# Nanobody replacements against a Rhodosalinus Lrp/AsnC regulator

A charged glutamate sat among alanine, valine and leucine on a helical face of the target, an Lrp/AsnC family transcriptional regulator from Rhodosalinus. A loop and a strand completed the site. All structures and outcomes here came from comparing computed models, and none was measured.

Target sequence: MSTLVFVQLRCKPGTTYQVAEEIVLREIQSELYSTSGEWDLLMKLYIPEGEDVGKFINEKVLDIPGIERSLTTLTFKVF

Starting nanobody: DVQLQASGGGSVQAGGSLRLSCVASQNISSFMLLGWYRQVPGSQRERVALILPGGIQIAGSVEGRFTISRDNAKNSIYLQMNNLKPEDSAVYYCRAFVGRNYWGQGTQVTVSS

This is the structural model for those sequences.
């Protein structure tokens, strides 16, 4: 059973679209949006069964050039 | 709620050509990604050719033989496949990304030697 998480990303000025493009190329997300406020991108993704959430995000997402900060939100129940 | 309809697959002899089409249910001019992937049974789906804001990407195995294009007026993208080889046999899927992933149902390409 995969784990649904949301990741918000803050990107270096001028790099948000490059970061978004790389995320889409890696095919790790189910959804991706640009957002207003403190965060630049909101990503929905499913962590494969048996994978460590933090390790997966660190290895598959956070090495993308341009990401300055991230916030991962775990989910528990879908209504 | 974007629907993608892939077509144009078929059987062809090695060295032949096919042109795949993918029609979207809405305007594609602002999509983040449009492109083609392929999958052989038992293997992972692989990228073939993509249109991105940064430009066109073509997989090395098909570079020089395959060309991707689009027609925004027809909400369509195309994959022109020339000099086909048996290893190009696969189900070809079109993909669009605008907020989320959308996939077509696939079209079979079979290349016989």
């Amino acid at each position: 059973m995969s784990t649904l998480v949301f990741v918000q990303l803050r990107c270096k000025p001028g790099t948000t679209y490059q970061v978004a493009e790389e995320i889409v190329l890696r095919e790790i997300q189910s959804e991706l949006y640009s957002t207003s406020g403190e965060w630049d991108l909101l990503m929905k993704l499913y962590i494969p069964e048996g994978e460590d959430v933090g390790k997966f995000i660190n290895e598959k997402v956070l090495d993308i050039p341009g990401i300055e900060r991230s916030l991962t939100t775990l989910t528990f129940k879908v209504f | 709620d974007v629907q993608l309809q892939a077509s144009g697959g078929g059987s062809v002899q090695a060295g032949g050509s096919l042109r795949l089409s993918c029609v979207a249910s809405q305007n594609i001019s602002s999509f983040m990604l449009l492109g083609w992937y392929r999958q052989v049974p038992g293997s992972q789906r692989e990228r073939v050719a993509l249109i991105l804001p940064g430009g066109i990407q073509i997989a090395g195995s098909v570079e020089g033989r395959f060309t991707i294009s689009r027609d925004n007026a027809k909400n369509s993208i195309y994959l022109q496949m020339n000099n086909l080889k048996p290893e190009d046999s696969a189900v070809y899927y079109c993909r669009a990304f605008v907020g989320r992933n959308y996939w077509g149902q696939g079209t079979q390409v079979t290349v016989s030697s």

Numbering runs sequentially along each chain, without an antibody scheme.

## Round 1: leucine 52 to aspartate

Here's what leucine 52 to aspartate did: it lowered predicted affinity. In the binder's CDR2, Leu52 had rested against target Leu25, whereas the variant could not be placed reliably. A charge probably suited that greasy neighbor poorly.

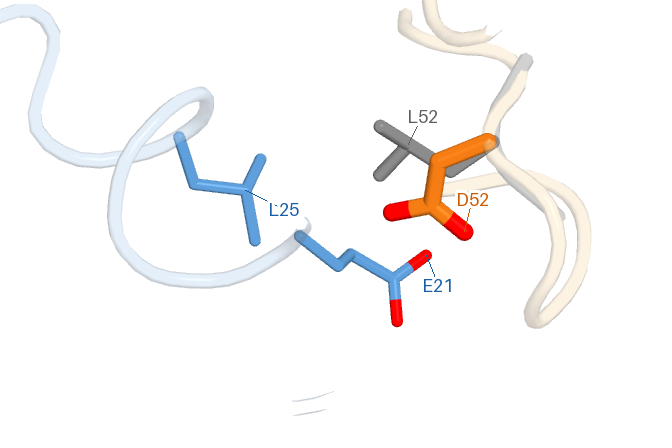
Leucine 52 to aspartate, overlaid on the earlier pose, with the old side chain gray, the new one orange and target Glu21 and Leu25 blue. Each close-up shows one of several predicted models, with close polar atoms joined by dashes; only those that persist from model to model count as bonds in the text.

## Round 2: glycine 99 to leucine

With glycine 99 to leucine, modelled binding deteriorated versus the running best. Gly99, in CDR3, had formed a backbone-to-backbone hydrogen bond with target strand residue Leu32. Leucine left the pose uncertain, perhaps because the pairing favored glycine's flexibility.

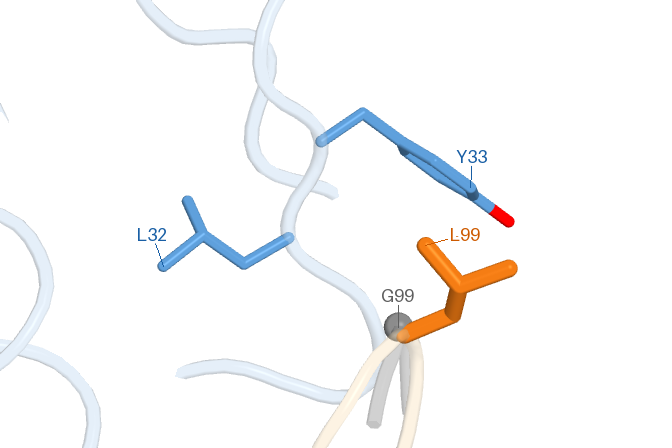
Glycine 99 to leucine, with target Leu32 and Tyr33.

## Round 3: glycine 99 to tyrosine

The predicted effect of glycine 99 to tyrosine was roughly neutral. However, no dependable pose replaced glycine's pairing with target Leu32, so contacts could not explain the tie. Glycine stayed.

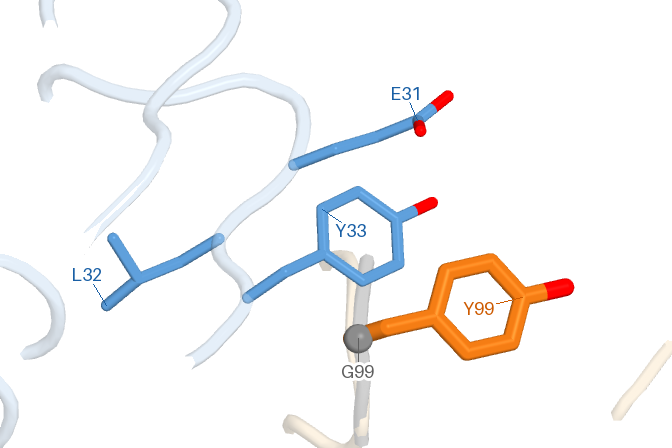
Glycine 99 to tyrosine, with target Glu31, Leu32 and Tyr33.

## Round 4: arginine 100 to lysine

Arginine 100 to lysine was predicted to leave binding about unchanged. Both CDR3 side chains lay against target Glu31, and both are long and positive, which plausibly made them interchangeable. Arginine was retained.

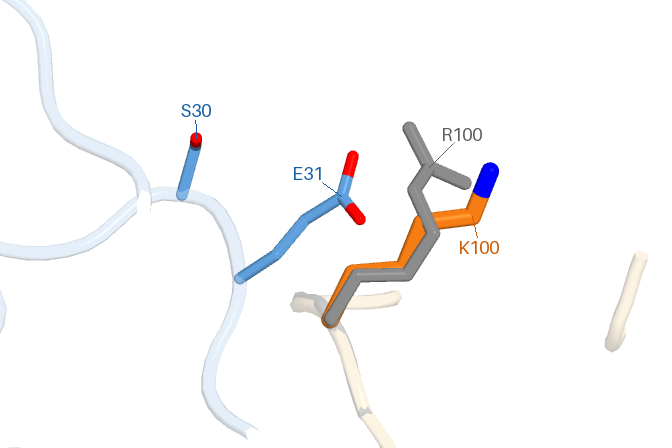
Arginine 100 to lysine, with target Ser30 and Glu31.

## Round 5: leucine 52 to methionine

Leucine 52 to methionine kept predicted affinity about level and was not adopted. The contact shifted from target Leu25 to Glu21, suggesting that another flexible hydrophobic side chain could fit along the helix.

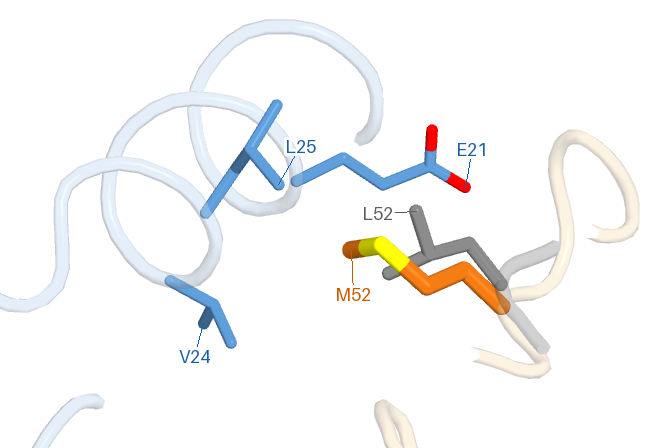
Leucine 52 to methionine, with target Glu21, Val24 and Leu25.

## Round 6: leucine 52 to arginine

After leucine 52 to arginine, computed binding fell below the running best. Leucine's packing on target Leu25 gave way to an unresolved pose. With both charges disfavored and methionine tolerated, this position seemed to need a nonpolar residue.

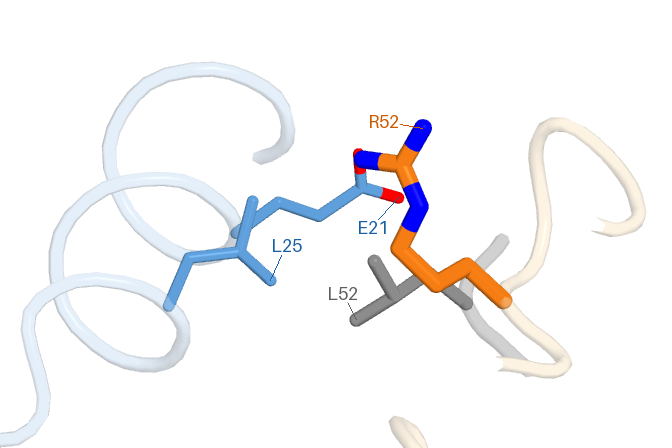
Leucine 52 to arginine, with target Glu21 and Leu25.

## Round 7: leucine 33 to phenylalanine

The effect of leucine 33 to phenylalanine on predicted binding was positive. In CDR1, leucine had touched only target Val24, while the ring also reached Ala20 and Glu21, probably covering the helix better. Binder Met32 moved from those two residues to target Tyr17, and framework Tyr37 lost its hydrogen bond to target Glu27. This became the running best.

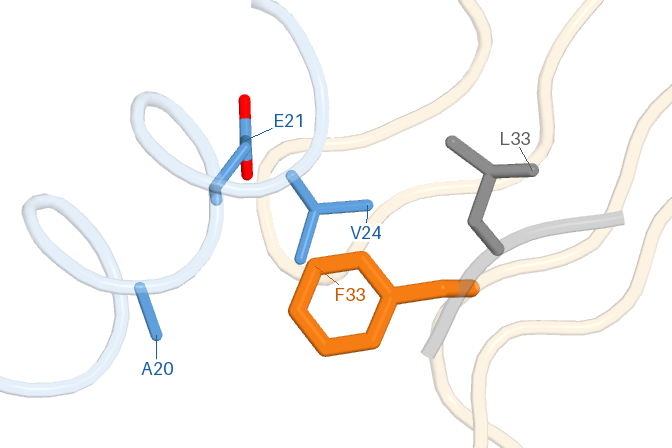
Leucine 33 to phenylalanine, with target Ala20, Glu21 and Val24.

## Round 8: glycine 99 to histidine

In the models, glycine 99 to histidine weakened binding. Glycine had paired with the backbone of target Leu32, but histidine yielded no trustworthy arrangement to inspect.

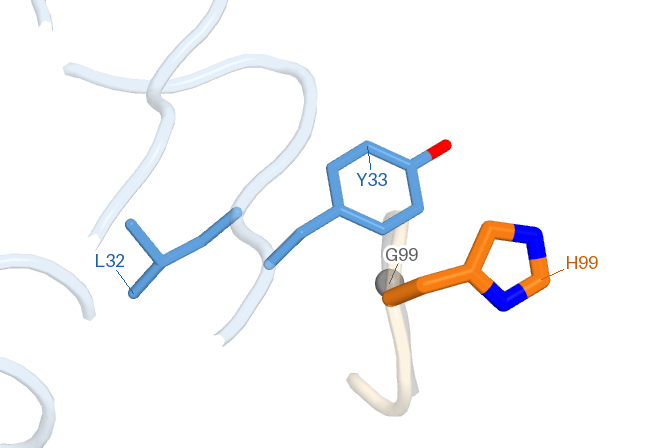
Glycine 99 to histidine, with target Leu32 and Tyr33.

## Round 9: glycine 99 to serine

Glycine 99 to serine lowered predicted affinity. Even this small residue left the pairing with target Leu32 unconfirmed and the pose doubtful, so bulk alone seemed an insufficient explanation.

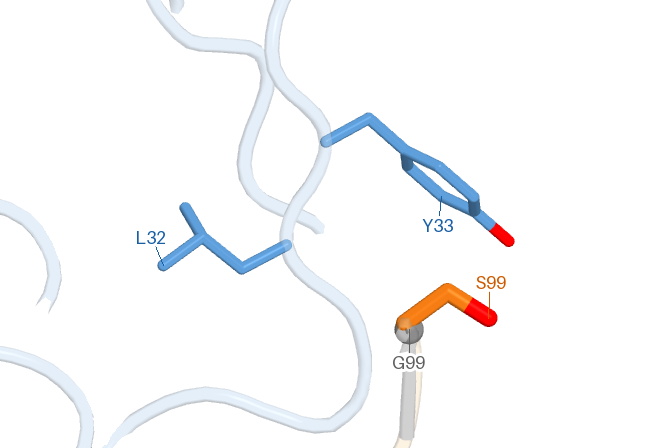
Glycine 99 to serine, with target Leu32 and Tyr33.

## Round 10: glycine 99 to tyrosine

With glycine 99 to tyrosine, now alongside binder Phe33, modelled binding deteriorated versus the running best. Again no reliable pose succeeded glycine's bond to target Leu32, leaving the difference from round 3 unexplained.

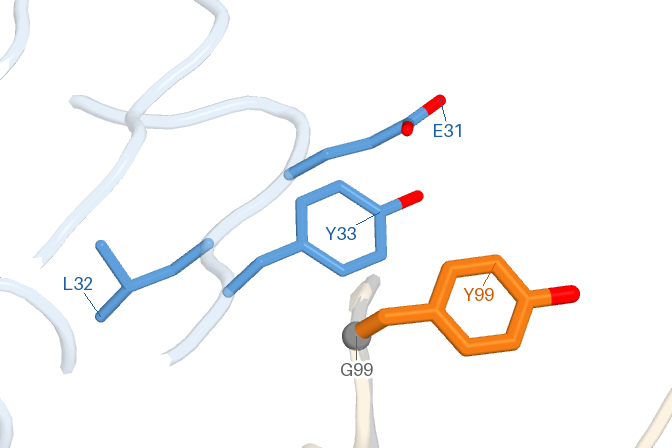
Glycine 99 to tyrosine, with target Glu31, Leu32 and Tyr33.

## Round 11: phenylalanine 33 to tyrosine

The predicted effect of phenylalanine 33 to tyrosine was negative. Phenylalanine had covered target Ala20, Glu21 and Val24, whereas the variant's placement was uncertain. The added hydroxyl may have lacked room or a partner on this largely nonpolar patch.

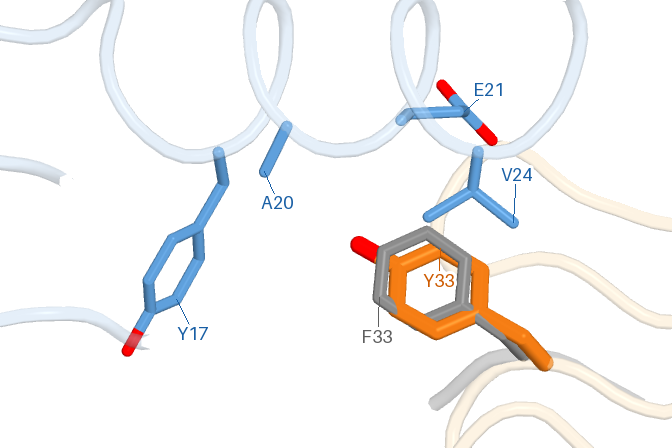
Phenylalanine 33 to tyrosine, with target Tyr17, Ala20, Glu21 and Val24.

## Round 12: glutamine 57 to arginine

Glutamine 57 to arginine was predicted to strengthen binding and was carried forward. The CDR2 glutamine had only grazed target Leu25, while arginine formed a salt bridge with Glu21. Its reach and positive charge likely suited that acidic side chain.

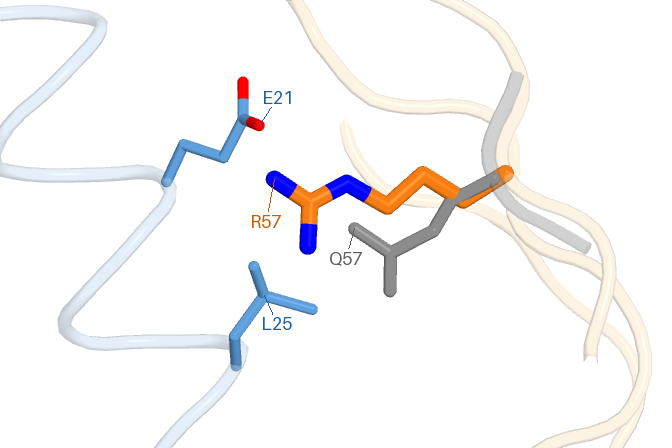
Glutamine 57 to arginine, with target Glu21 and Leu25.

## Round 13: glycine 54 to serine

Here's what glycine 54 to serine did: it raised predicted affinity. This CDR2 position kept its backbone hydrogen bond to target Glu21 and added another through the hydroxyl. That apparently outweighed binder Phe33 losing touch with target Ala20, and serine joined the running best.

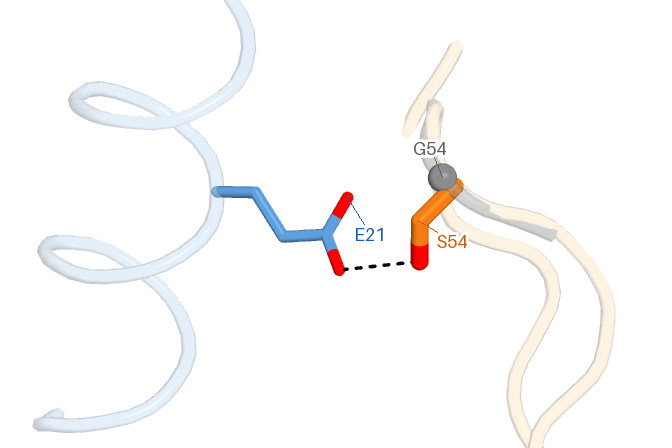
Glycine 54 to serine, with target Glu21.

## Round 14: methionine 32 to phenylalanine

With methionine 32 to phenylalanine, computed binding fell far below the running best. The CDR1 methionine had touched only target Tyr17, and the ring added Ala20, Glu21 and Val24. Binder Arg95 and Asn101 also gained hydrogen bonds to the target backbone.

However, binder Phe33 shifted from target Glu21 to Leu25, and framework Arg47 lost a salt bridge with target Glu27. The ring may have pushed its neighbors out of better positions, so more contact did not mean a better prediction.

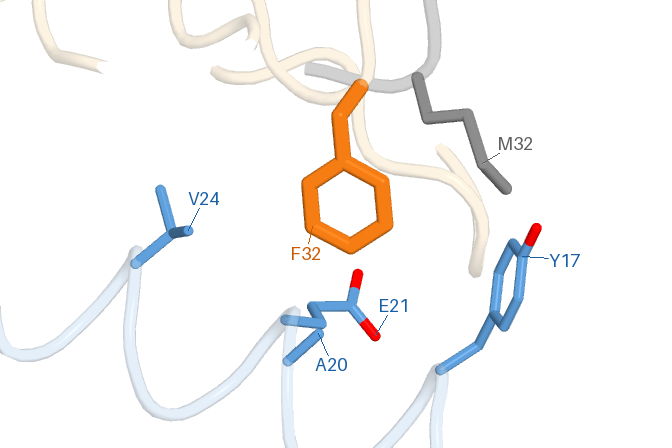
Methionine 32 to phenylalanine, with target Tyr17, Ala20, Glu21 and Val24.

## Round 15: arginine 95 to glutamine

The effect of arginine 95 to glutamine on modelled binding was positive, and the replacement was kept. This CDR3 arginine had only brushed target Val24, and glutamine made no lasting contact. The benefit was probably indirect, since binder Arg47 gained a hydrogen bond to the backbone of target Val24 and packing against Glu27.

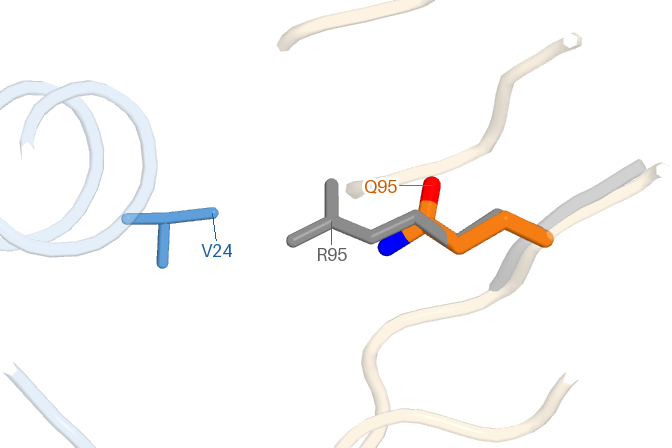
Arginine 95 to glutamine, with target Val24.

## Round 16: glycine 99 to alanine

Glycine 99 to alanine was predicted to weaken binding. Alanine preserved the backbone bond with target Leu32 and touched target Tyr33. However, binder Arg47 lost its bond to target Val24, and binder Phe97 lost contact with target Glu31. Even a methyl group seemed to shift the fit.

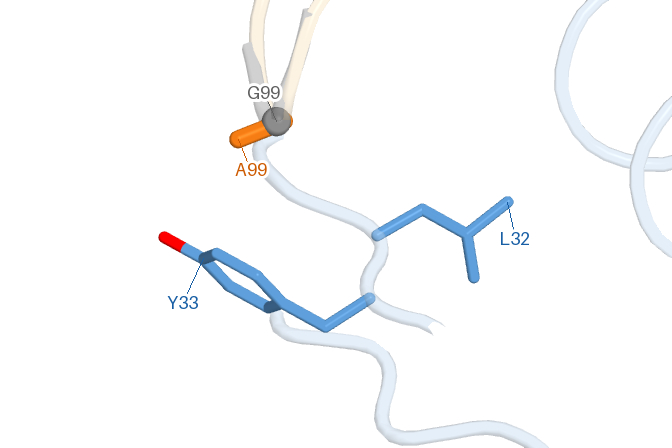
Glycine 99 to alanine, with target Leu32 and Tyr33.

## The resulting design

The best design came from round 15 and carried Phe33, Ser54, Arg57 and Gln95. Its predicted binding was far better than the starting nanobody's, with a confidently modelled interface.

Final sequence: DVQLQASGGGSVQAGGSLRLSCVASQNISSFMFLGWYRQVPGSQRERVALILPSGIRIAGSVEGRFTISRDNAKNSIYLQMNNLKPEDSAVYYCQAFVGRNYWGQGTQVTVSS

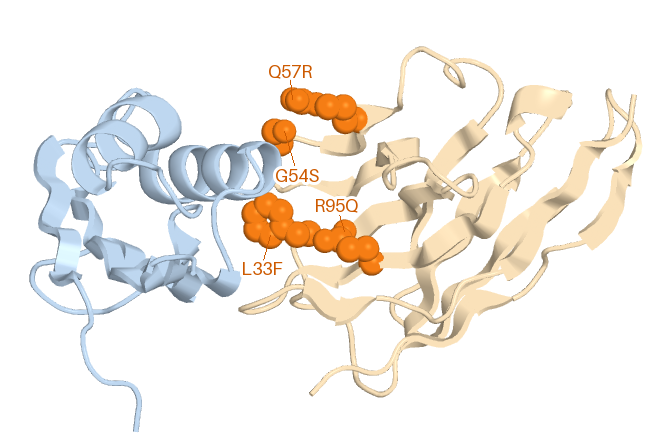
The final complex, with the target pale blue, the binder pale orange and side chains differing from the start as orange spheres.

## What this target wanted

Along the helix, the predictions favored hydrophobic binder residues: Phe33 on target Glu21 and Val24, leucine or methionine at 52, and Met32 by target Tyr17. Target Glu21 also took packing from binder Pro53 and hydrogen bonds from Ser54. Arginine was favored at binder position 57, although its salt bridge was not evident in the final model.

Binder Arg47 held target Glu27 and the backbone of Val24 and Leu25, apparently helped by glutamine at 95. Binder Phe97 spanned helix, loop and strand, while Gly99 paired with target Leu32. Arg47, Pro53 and Phe97 were never varied, so their roles rested on contacts alone.

The predictions argued against a charge at binder position 52, tyrosine at 33 and especially phenylalanine at 32. At 99, no replacement tried improved on glycine.